# Reading a nanobody interface on HypA

A phenylalanine projects from a helix of HypA, the hydrogenase maturation nickel metallochaperone from Clostridiaceae, and the nanobody studied here gathers around its ring. Nearby lie a target loop carrying proline, glutamate, leucine and methionine, and a strand with backbone free to hydrogen-bond. All structures and binding outcomes below are computed, not measured.

Target sequence: MHDSFLMQNISKGINEVCRKNNLKKVTLIDISVGFSSHITEKNLLEHLVDLNSEVVDENTQVKVNYEDMPELMAVIKKVEGEKR

Starting nanobody: EVQLVESGGGLVQPGRSLTLSCAASGFTISGFIMGWYRQAPGKQRELVAAISGGITYYADSVKGRFTISRDNAKNSIYLQMNSLRPEDTALYYCAALNIVLGLRYWGQGTQVTVSS

Backbone model:
């Protein structure tokens, strides 16, 4: 099972939410993924610090919920942050 | 009304090819992760291929044999299935996911049966 496709799409989704809501810094990311996903709070934060470095840093809180959903499905439940 | 309609399934001999189509209506696919899933009798639904923007994903069992593609003008995705094997026999579903809006759409499926 390979989660890099999903990581890239989560990163794109975070940028979209930040653009729409004029966020300069993200303080909380809350997402749901399937039980078969290898995404964890730690590895997601590490990827987002790299991929979304303008808005995400090591202090961003990441919450990952596991739900019964097919592989590569995910939902961004909430993104909180500081507006520009 | 949102719909995903699969077509192109059928009965084929091993080693042959099929092209599956999925036409979307009621929404524009360009903003969605689009995917093909399959479910064989007695098994869980599994991801076959997905496409989002310019990136694609394939399950290991289909790499090199299957190709997903997107036609935004026709609001459709396709799955080219080459070198079909009996283990590819399944009900194939088209799916659309928007992870920001939390939207998940499923088609009804098209049957692919690979048998001599």
């Amino acid at each position: 099972m390979h989660d890099s496709f999903l990581m890239q799409n989560i990163s794109k989704g975070i940028n979209e939410v930040c653009r729409k809501n004029n966020l300069k810094k993200v303080t909380l990311i809350d997402i749901s993924v399937g039980f078969s996903s290898h995404i964890t709070e730690k590895n997601l934060l590490e990827h987002l610090v790299d991929l979304n470095s303008e808005v995400v840093d090591e202090n961003t809180q990441v919450k990952v919920n596991y739900e019964d959903m097919p592989e590569l499905m995910a939902v961004i439940k909430k993104v909180e942050g500081e507006k520009r | 009304e949102v719909q995903l309609v699969e077509s192109g399934g059928g009965l084929v001999q091993p080693g042959r090819s099929l092209t599956l189509s999925c036409a979307a209506s009621g929404f524009t696919i360009s903003g969605f992760i689009m995917g093909w899933y399959r479910q064989a009798p007695g098994k869980q639904r599994e991801l076959v291929a997905a496409i989002s923007g310019g990136i694609t994903y394939y399950a290991d069992s289909v790499k090199g044999r299957f190709t997903i593609s997107r036609d935004n003008a026709k609001n459709s995705i396709y799955l080219q299935m080459n070198s079909l094997r009996p283990e590819d026999t399944a009900l194939y579903y088209c799916a659309a996911l928007n992870i920001v809006l939390g939207l998940r759409y499923w088609g009804q499926g098209t049957q692919v049966t690979v048998s001599s």

Numbering runs sequentially along each chain and follows no antibody scheme. At the start, binder Ile33 in CDR1 and Ala50, Ser52, Ile55 and Tyr57 in CDR2 surround target Phe5. Framework residues Tyr37, Leu47 and Trp106, with Leu97 of CDR3, cover the target loop from Pro70 to Met73. Binder Ile99 spans helix and strand, while Val100 rests farther along the helix.

Each variant is built on and compared with the reference, meaning the best design so far.

## CDR3 between helix and strand

I99M, compared with the starting design, produces tighter predicted binding. Both side chains lie against target Asn9, Ile10, Ala74 and Ile76, and the main-chain hydrogen bond to Ile76 persists. The contacts do not explain the gain, though flexible methionine may settle more comfortably among the same neighbours. Met99 enters the reference.

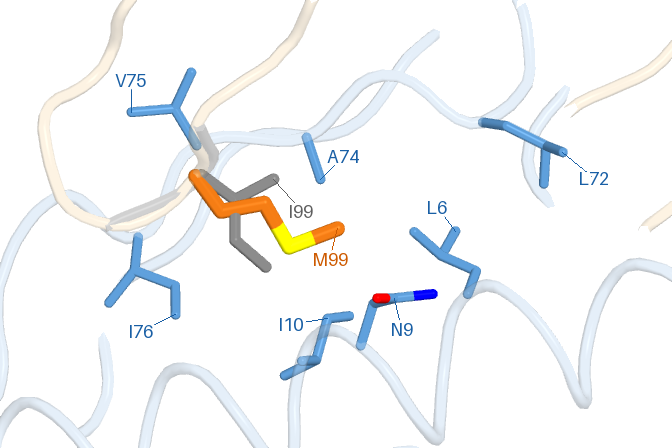
I99M, with the old side chain gray, the new one orange, and target residues including Asn9, Ile10, Ala74 and Ile76 blue. Only one of the repeated predictions is pictured each time, with dashes for its possible hydrogen bonds; a bond that most other predictions lack is treated as absent in the text.

Per the model, binding after M99W with V100F moves sharply downward. In the reference, Met99 bridges helix and strand, and Val100 sits on target Gly13 and Val17. The variant cannot be placed reliably, so its contacts are unknown. Adjacent rings may crowd the site, but neither can be blamed individually.

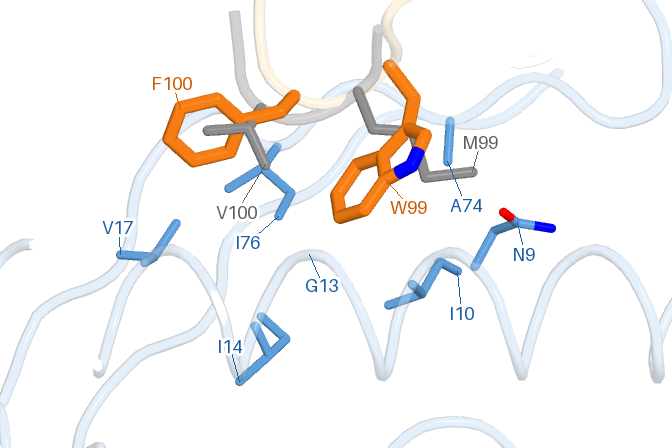
M99W and V100F beside target Asn9, Ile10, Gly13, Val17 and Ile76.

L97F with V100W registers as about level in predicted affinity. Binder residue 97 extends from target Met73 to Pro70 and Leu72, and residue 100 adds target Ile76 to Gly13 and Val17. Meanwhile, binder Tyr37 loses target Met73 and its hydrogen bond to the Glu71 backbone, and binder Tyr57 trades target Leu72 for Met1. Gains and losses may cancel, and the reference stands.

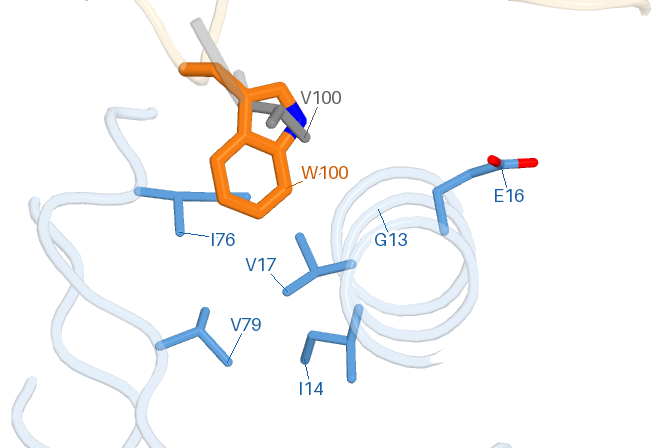
V100W near target Gly13, Val17 and Ile76.

## Around target Phe5 and across to the strand

After I51V, the nanobody is expected to bind much as before. Either residue only grazes target Phe5, so removing a methyl group probably changes little at the interface.

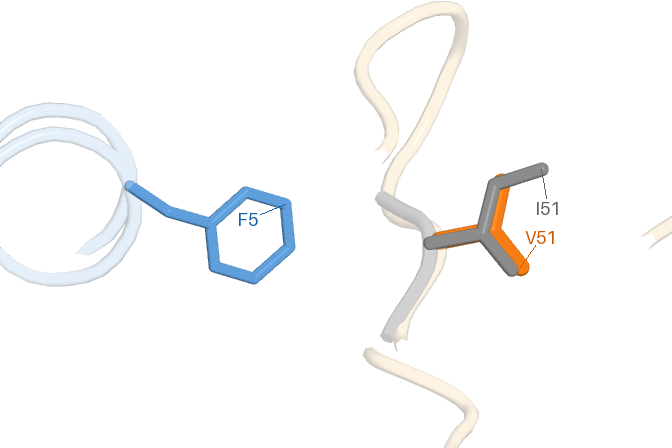
I51V with target Phe5.

I33M with G102M produces looser predicted binding than the reference. Binder residue 33 keeps target Phe5 but loses Asn9, and binder Ile55 leaves target Gln8. Met102 lies against target Val75 and Lys77, where glycine only brushed Val75. The losses on the helix may outweigh this added packing, although the pair does not separate the substitutions.

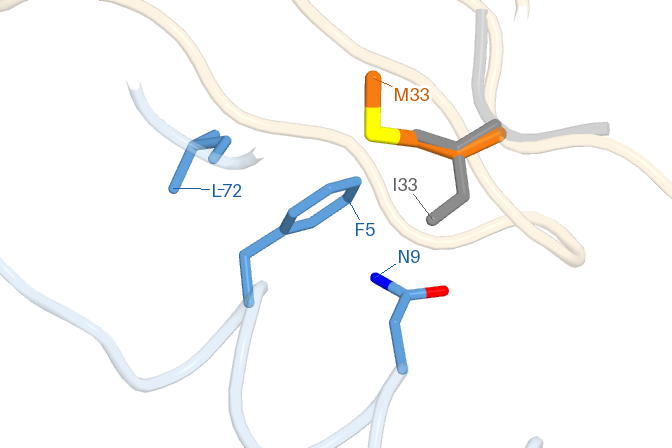
I33M among target Phe5, Asn9 and Leu72.

With L97A and M99I, modelled binding moves neither up nor down. The smaller Ala97 still touches target Met73, Ile99 keeps methionine's partners and adds target Val75, and binder Arg104 gains target Met69. Restoring isoleucine might be expected to cost something, so the other changes may compensate. Neither substitution is kept.

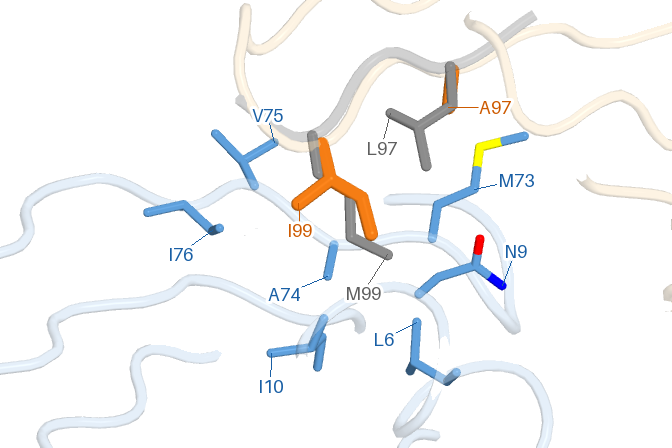
M99I and L97A with target Asn9, Ile10, Met73, Val75 and Ile76.

I33R registers a large fall in predicted affinity. Isoleucine fits against target Phe5 and Asn9, whereas the arginine variant has no dependable docked arrangement. A long, charged side chain is plausibly hard to accommodate in this position beside the ring.

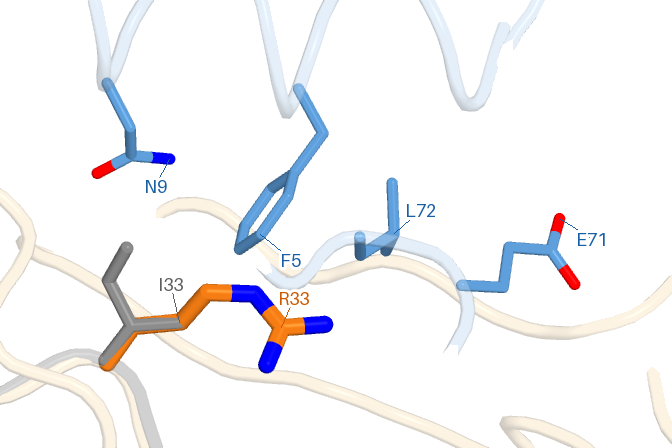
I33R, laid onto the earlier design's pose, with target Phe5, Asn9, Glu71 and Leu72.

After M99V, the nanobody is expected to bind far more loosely. Valine keeps target Ala74 and Ile76, including the backbone hydrogen bond, and adds Val75, but it no longer reaches Asn9 or Ile10. This suggests that holding the strand is insufficient: binder residue 99 also needs the length to reach the helix.

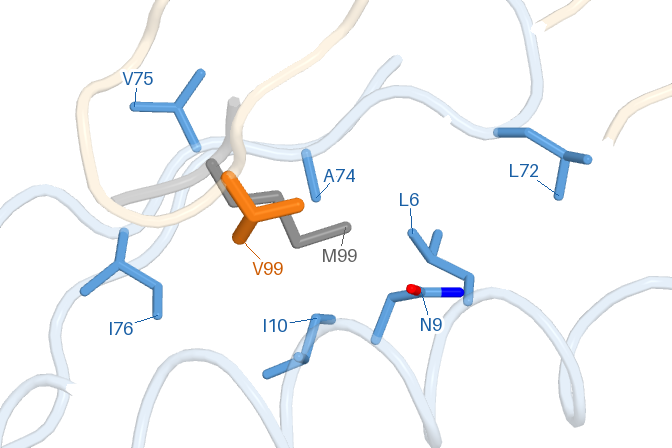
M99V with target Asn9, Ile10, Ala74, Val75 and Ile76.

M99I with R104E produces predicted binding roughly equivalent to the reference. Isoleucine preserves methionine's contacts, including those on the helix. Binder residue 104 adds target Pro70 to Met73, while binder Tyr37 and Trp106 lose Met73. Neither arginine nor glutamate forms a salt bridge here, which may be why reversing the charge is tolerated. The reference retains Met99 and Arg104.

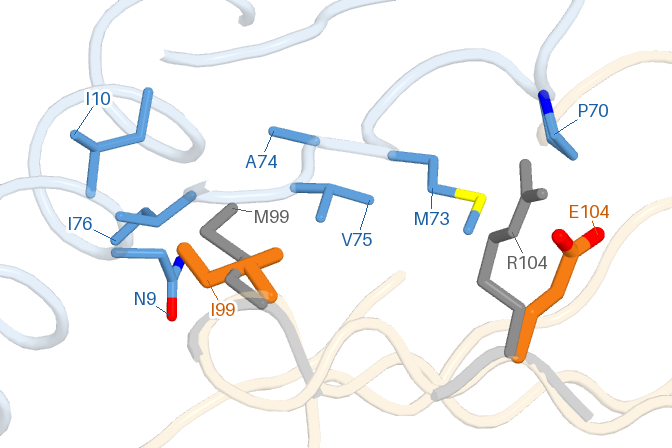
M99I and R104E near target Asn9, Ile10, Pro70, Met73 and Ile76.

## CDR1 and CDR2 on the helix face

Per the model, I33Q with S52T leaves binding about where it was. Gln33 stays on target Phe5, replaces packing against Asn9 with a hydrogen bond, and also bonds to the Leu72 backbone. Thr52 keeps serine's contact with target Phe5 and hydrogen bond to Asn9, and now packs against Asn9 too. Binder Ile55 loses target Gln8. New hydrogen bonds must repay the cost of stripping water from polar groups, and these may only break even.

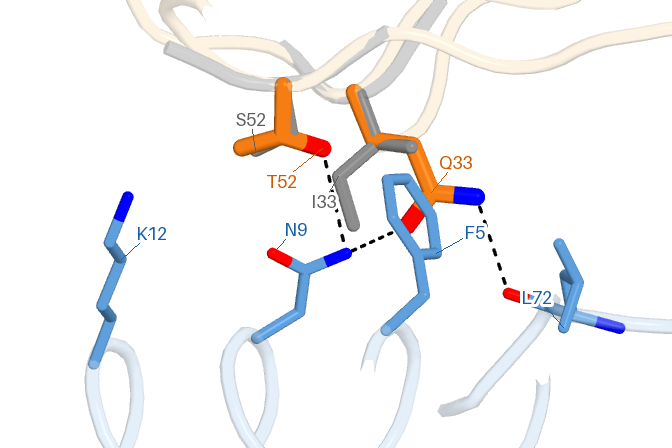
I33Q and S52T with target Phe5, Asn9, Lys12 and Leu72.

Y57N with G102F registers a steep drop in computed affinity. Asn57 retains target Phe5 and Leu72 but loses His2, which tyrosine touches in the reference. Phe102 spreads over target Val75, Ile76 and Lys77, well beyond glycine's reach. Losing the tyrosine ring or glycine's backbone freedom could be responsible. Both variants replacing Gly102 fare worse, but each carries another substitution.

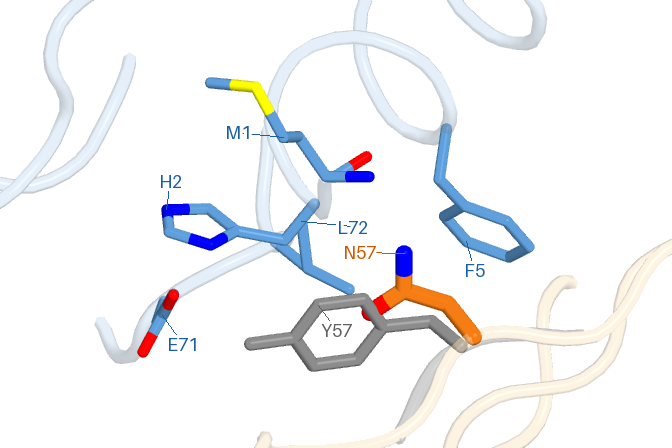
Y57N beside target His2, Phe5, Glu71 and Leu72.

After I33Y, the nanobody is predicted to bind about as before. Tyrosine keeps target Phe5 and exchanges Asn9 for Leu72 and Met73. Binder position 33 can therefore accept a large ring, perhaps because packing on the loop replaces what is lost on the helix. Ile33 stays.

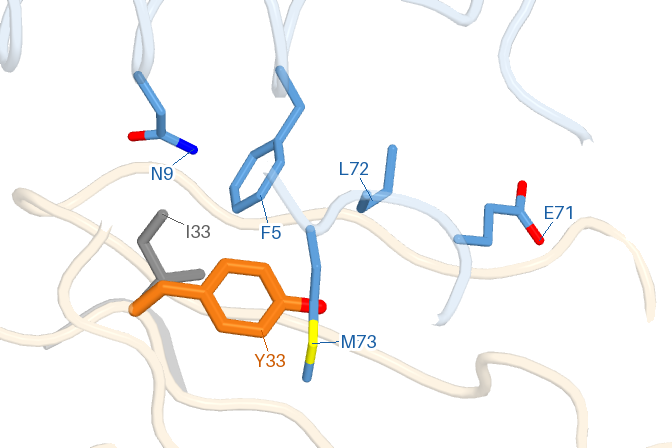
I33Y among target Phe5, Asn9, Leu72 and Met73.

S52T with Y57W produces much looser predicted binding. In the reference, Ser52 touches target Phe5 and hydrogen-bonds to Asn9, while Tyr57 meets target His2, Phe5 and Leu72. The variant yields no trustworthy pose for comparison. Because Thr52 is tolerated alongside Gln33, the bulky tryptophan is the likelier cause, though it is not tested alone.

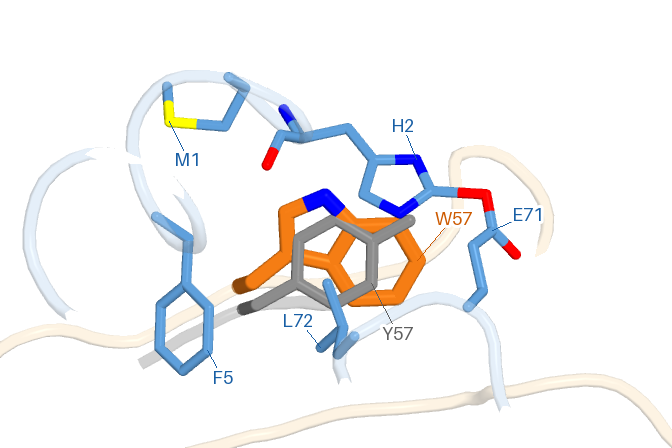
Y57W near target His2, Phe5, Glu71 and Leu72.

With Y57R, modelled binding moves upward. Arginine gives up target His2, preserves the packing against Phe5 and Leu72, and forms a salt bridge with Glu71. Its hydrocarbon stem appears to stand in for the ring while its positive tip meets the carboxylate. Arg57 joins Met99 in the reference.

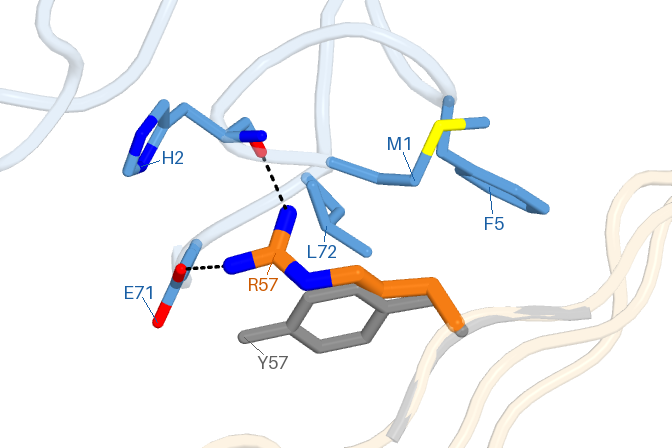
Y57R with target His2, Phe5, Glu71 and Leu72.

I55D with L97F registers a rise in predicted affinity. Asp55 keeps target Phe5, loses Gln8 and gains a salt bridge with Lys12. Phe97 covers target Leu72 as well as the Met73 that leucine touched. Charge pairing and broader nonpolar packing are both plausible contributors, and neither is isolated. Both substitutions are carried forward.

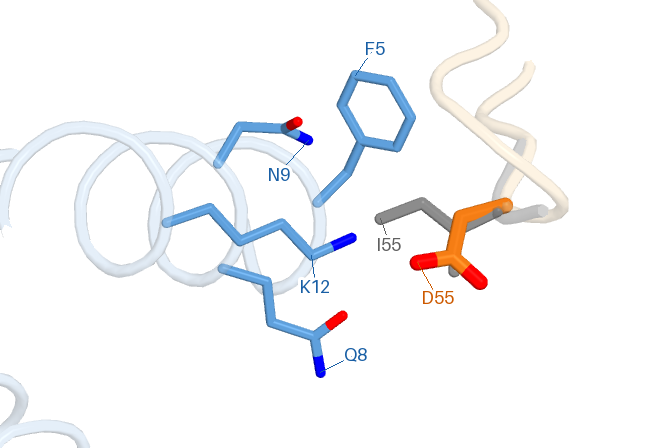
I55D beside target Phe5, Gln8, Asn9 and Lys12.

## The margins of CDR2

After I51V on this updated reference, binding is expected to stay much the same. Both side chains again make only glancing contact with target Phe5, so the nearby new charges seem to give this position no larger role.

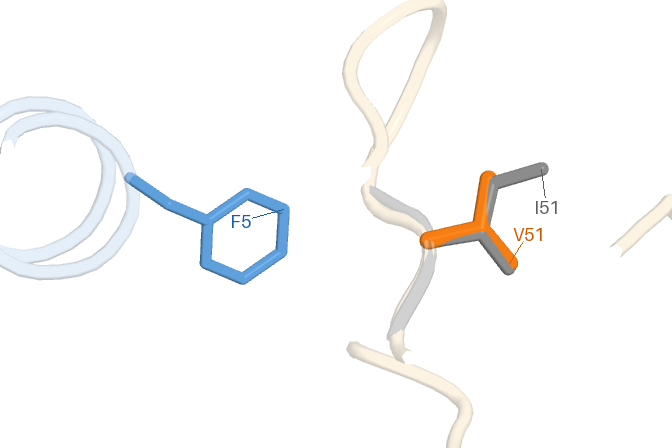
I51V shown against target Phe5.

T56V produces essentially equivalent predicted binding. Valine replaces threonine's hydroxyl with a methyl group, but both residues scarcely reach target Phe5. Extra hydrophobicity probably offers little where there is so little target surface to cover, and Thr56 remains.

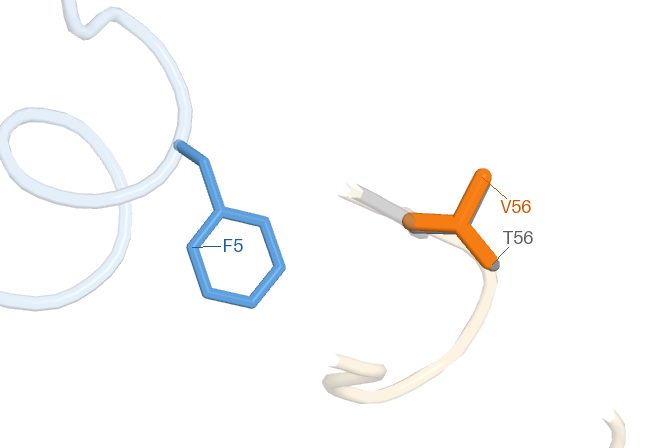
T56V with target Phe5.

## Binder side chains facing target Asn9

Per the model, binding after M99Y holds roughly steady. Tyrosine keeps all of methionine's contacts, adds target Leu6 and Met73, and hydrogen-bonds to the Leu72 backbone. Its tolerance fits the idea that this position must span helix and strand, but the contacts do not explain why the additions bring no gain. Met99 is retained.

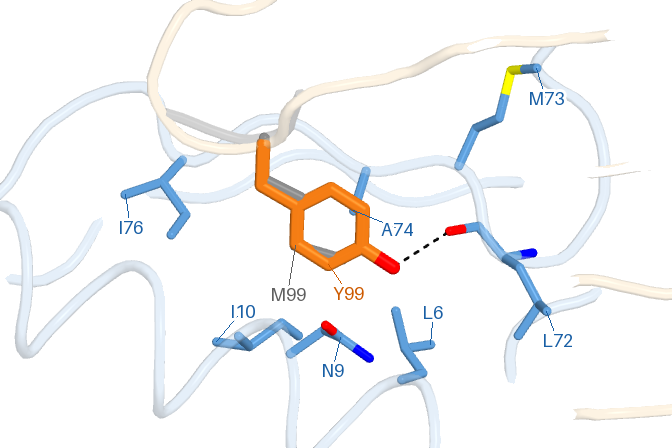
M99Y among target Leu6, Asn9, Ile10, Leu72, Met73 and Ile76.

I33H registers a large loss of predicted affinity. Where isoleucine rests on target Phe5 and Asn9, histidine finds no stable contact. The nanobody shifts, and binder Arg57 loses a salt bridge to target Asp3 that is present in the current reference. Since tyrosine is tolerated, as is glutamine alongside Thr52, size or polarity alone is an unlikely explanation. Histidine's particular shape and hydrogen-bonding geometry may fit poorly.

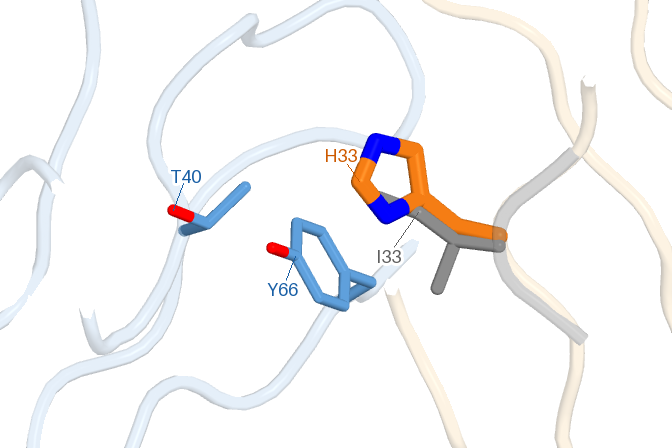
I33H, with the old binder laid onto the new pose and target Thr40 and Tyr66 drawn.

## The whole interface

The best design carries I55D, Y57R, L97F and I99M. It is predicted to bind far better than the starting nanobody, and its interface is modelled with confidence.

Final sequence: EVQLVESGGGLVQPGRSLTLSCAASGFTISGFIMGWYRQAPGKQRELVAAISGGDTRYADSVKGRFTISRDNAKNSIYLQMNSLRPEDTALYYCAAFNMVLGLRYWGQGTQVTVSS

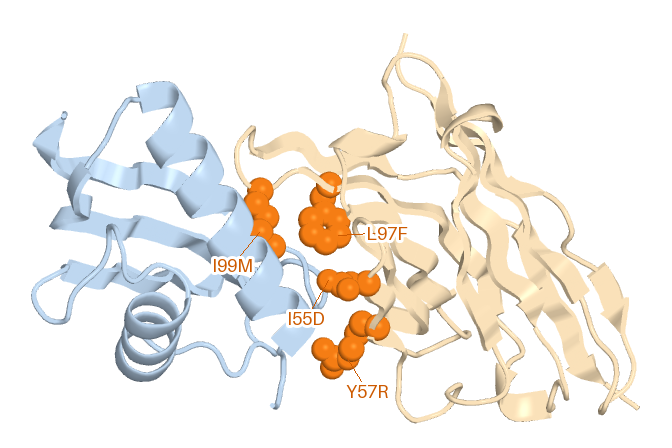
The final complex, with the target pale blue, the binder pale orange, and the side chains changed by I55D, Y57R, L97F and I99M as orange spheres.

The predictions favor a binder that encloses target Phe5 and places complementary charges around it. Binder Ile33 and Ala50 supply nonpolar packing, and Ser52 hydrogen-bonds to target Asn9. Arginine at binder position 57 packs while pairing with target Asp3 and Glu71. Aspartate at 55 meets target Lys12, although its benefit is seen only together with Phe97. That aromatic residue helps binder Tyr37, Leu47, Arg104 and Trp106 cover the target loop from Pro70 to Met73.

At binder position 99, the predictions favor a largely nonpolar side chain that reaches target Asn9 and Ile10 while its backbone bonds to Ile76. Methionine serves, tyrosine does about as well, and isoleucine trails when compared alone. The conservative changes at binder positions 51 and 56 offer no computed gain.

The clearest things to avoid in the binder are a short valine at 99 and arginine or histidine at 33. On the less certain evidence of paired substitutions, the predictions also discourage asparagine or tryptophan at 57, bulky replacements for Gly102, and tryptophan at 99 combined with phenylalanine at 100.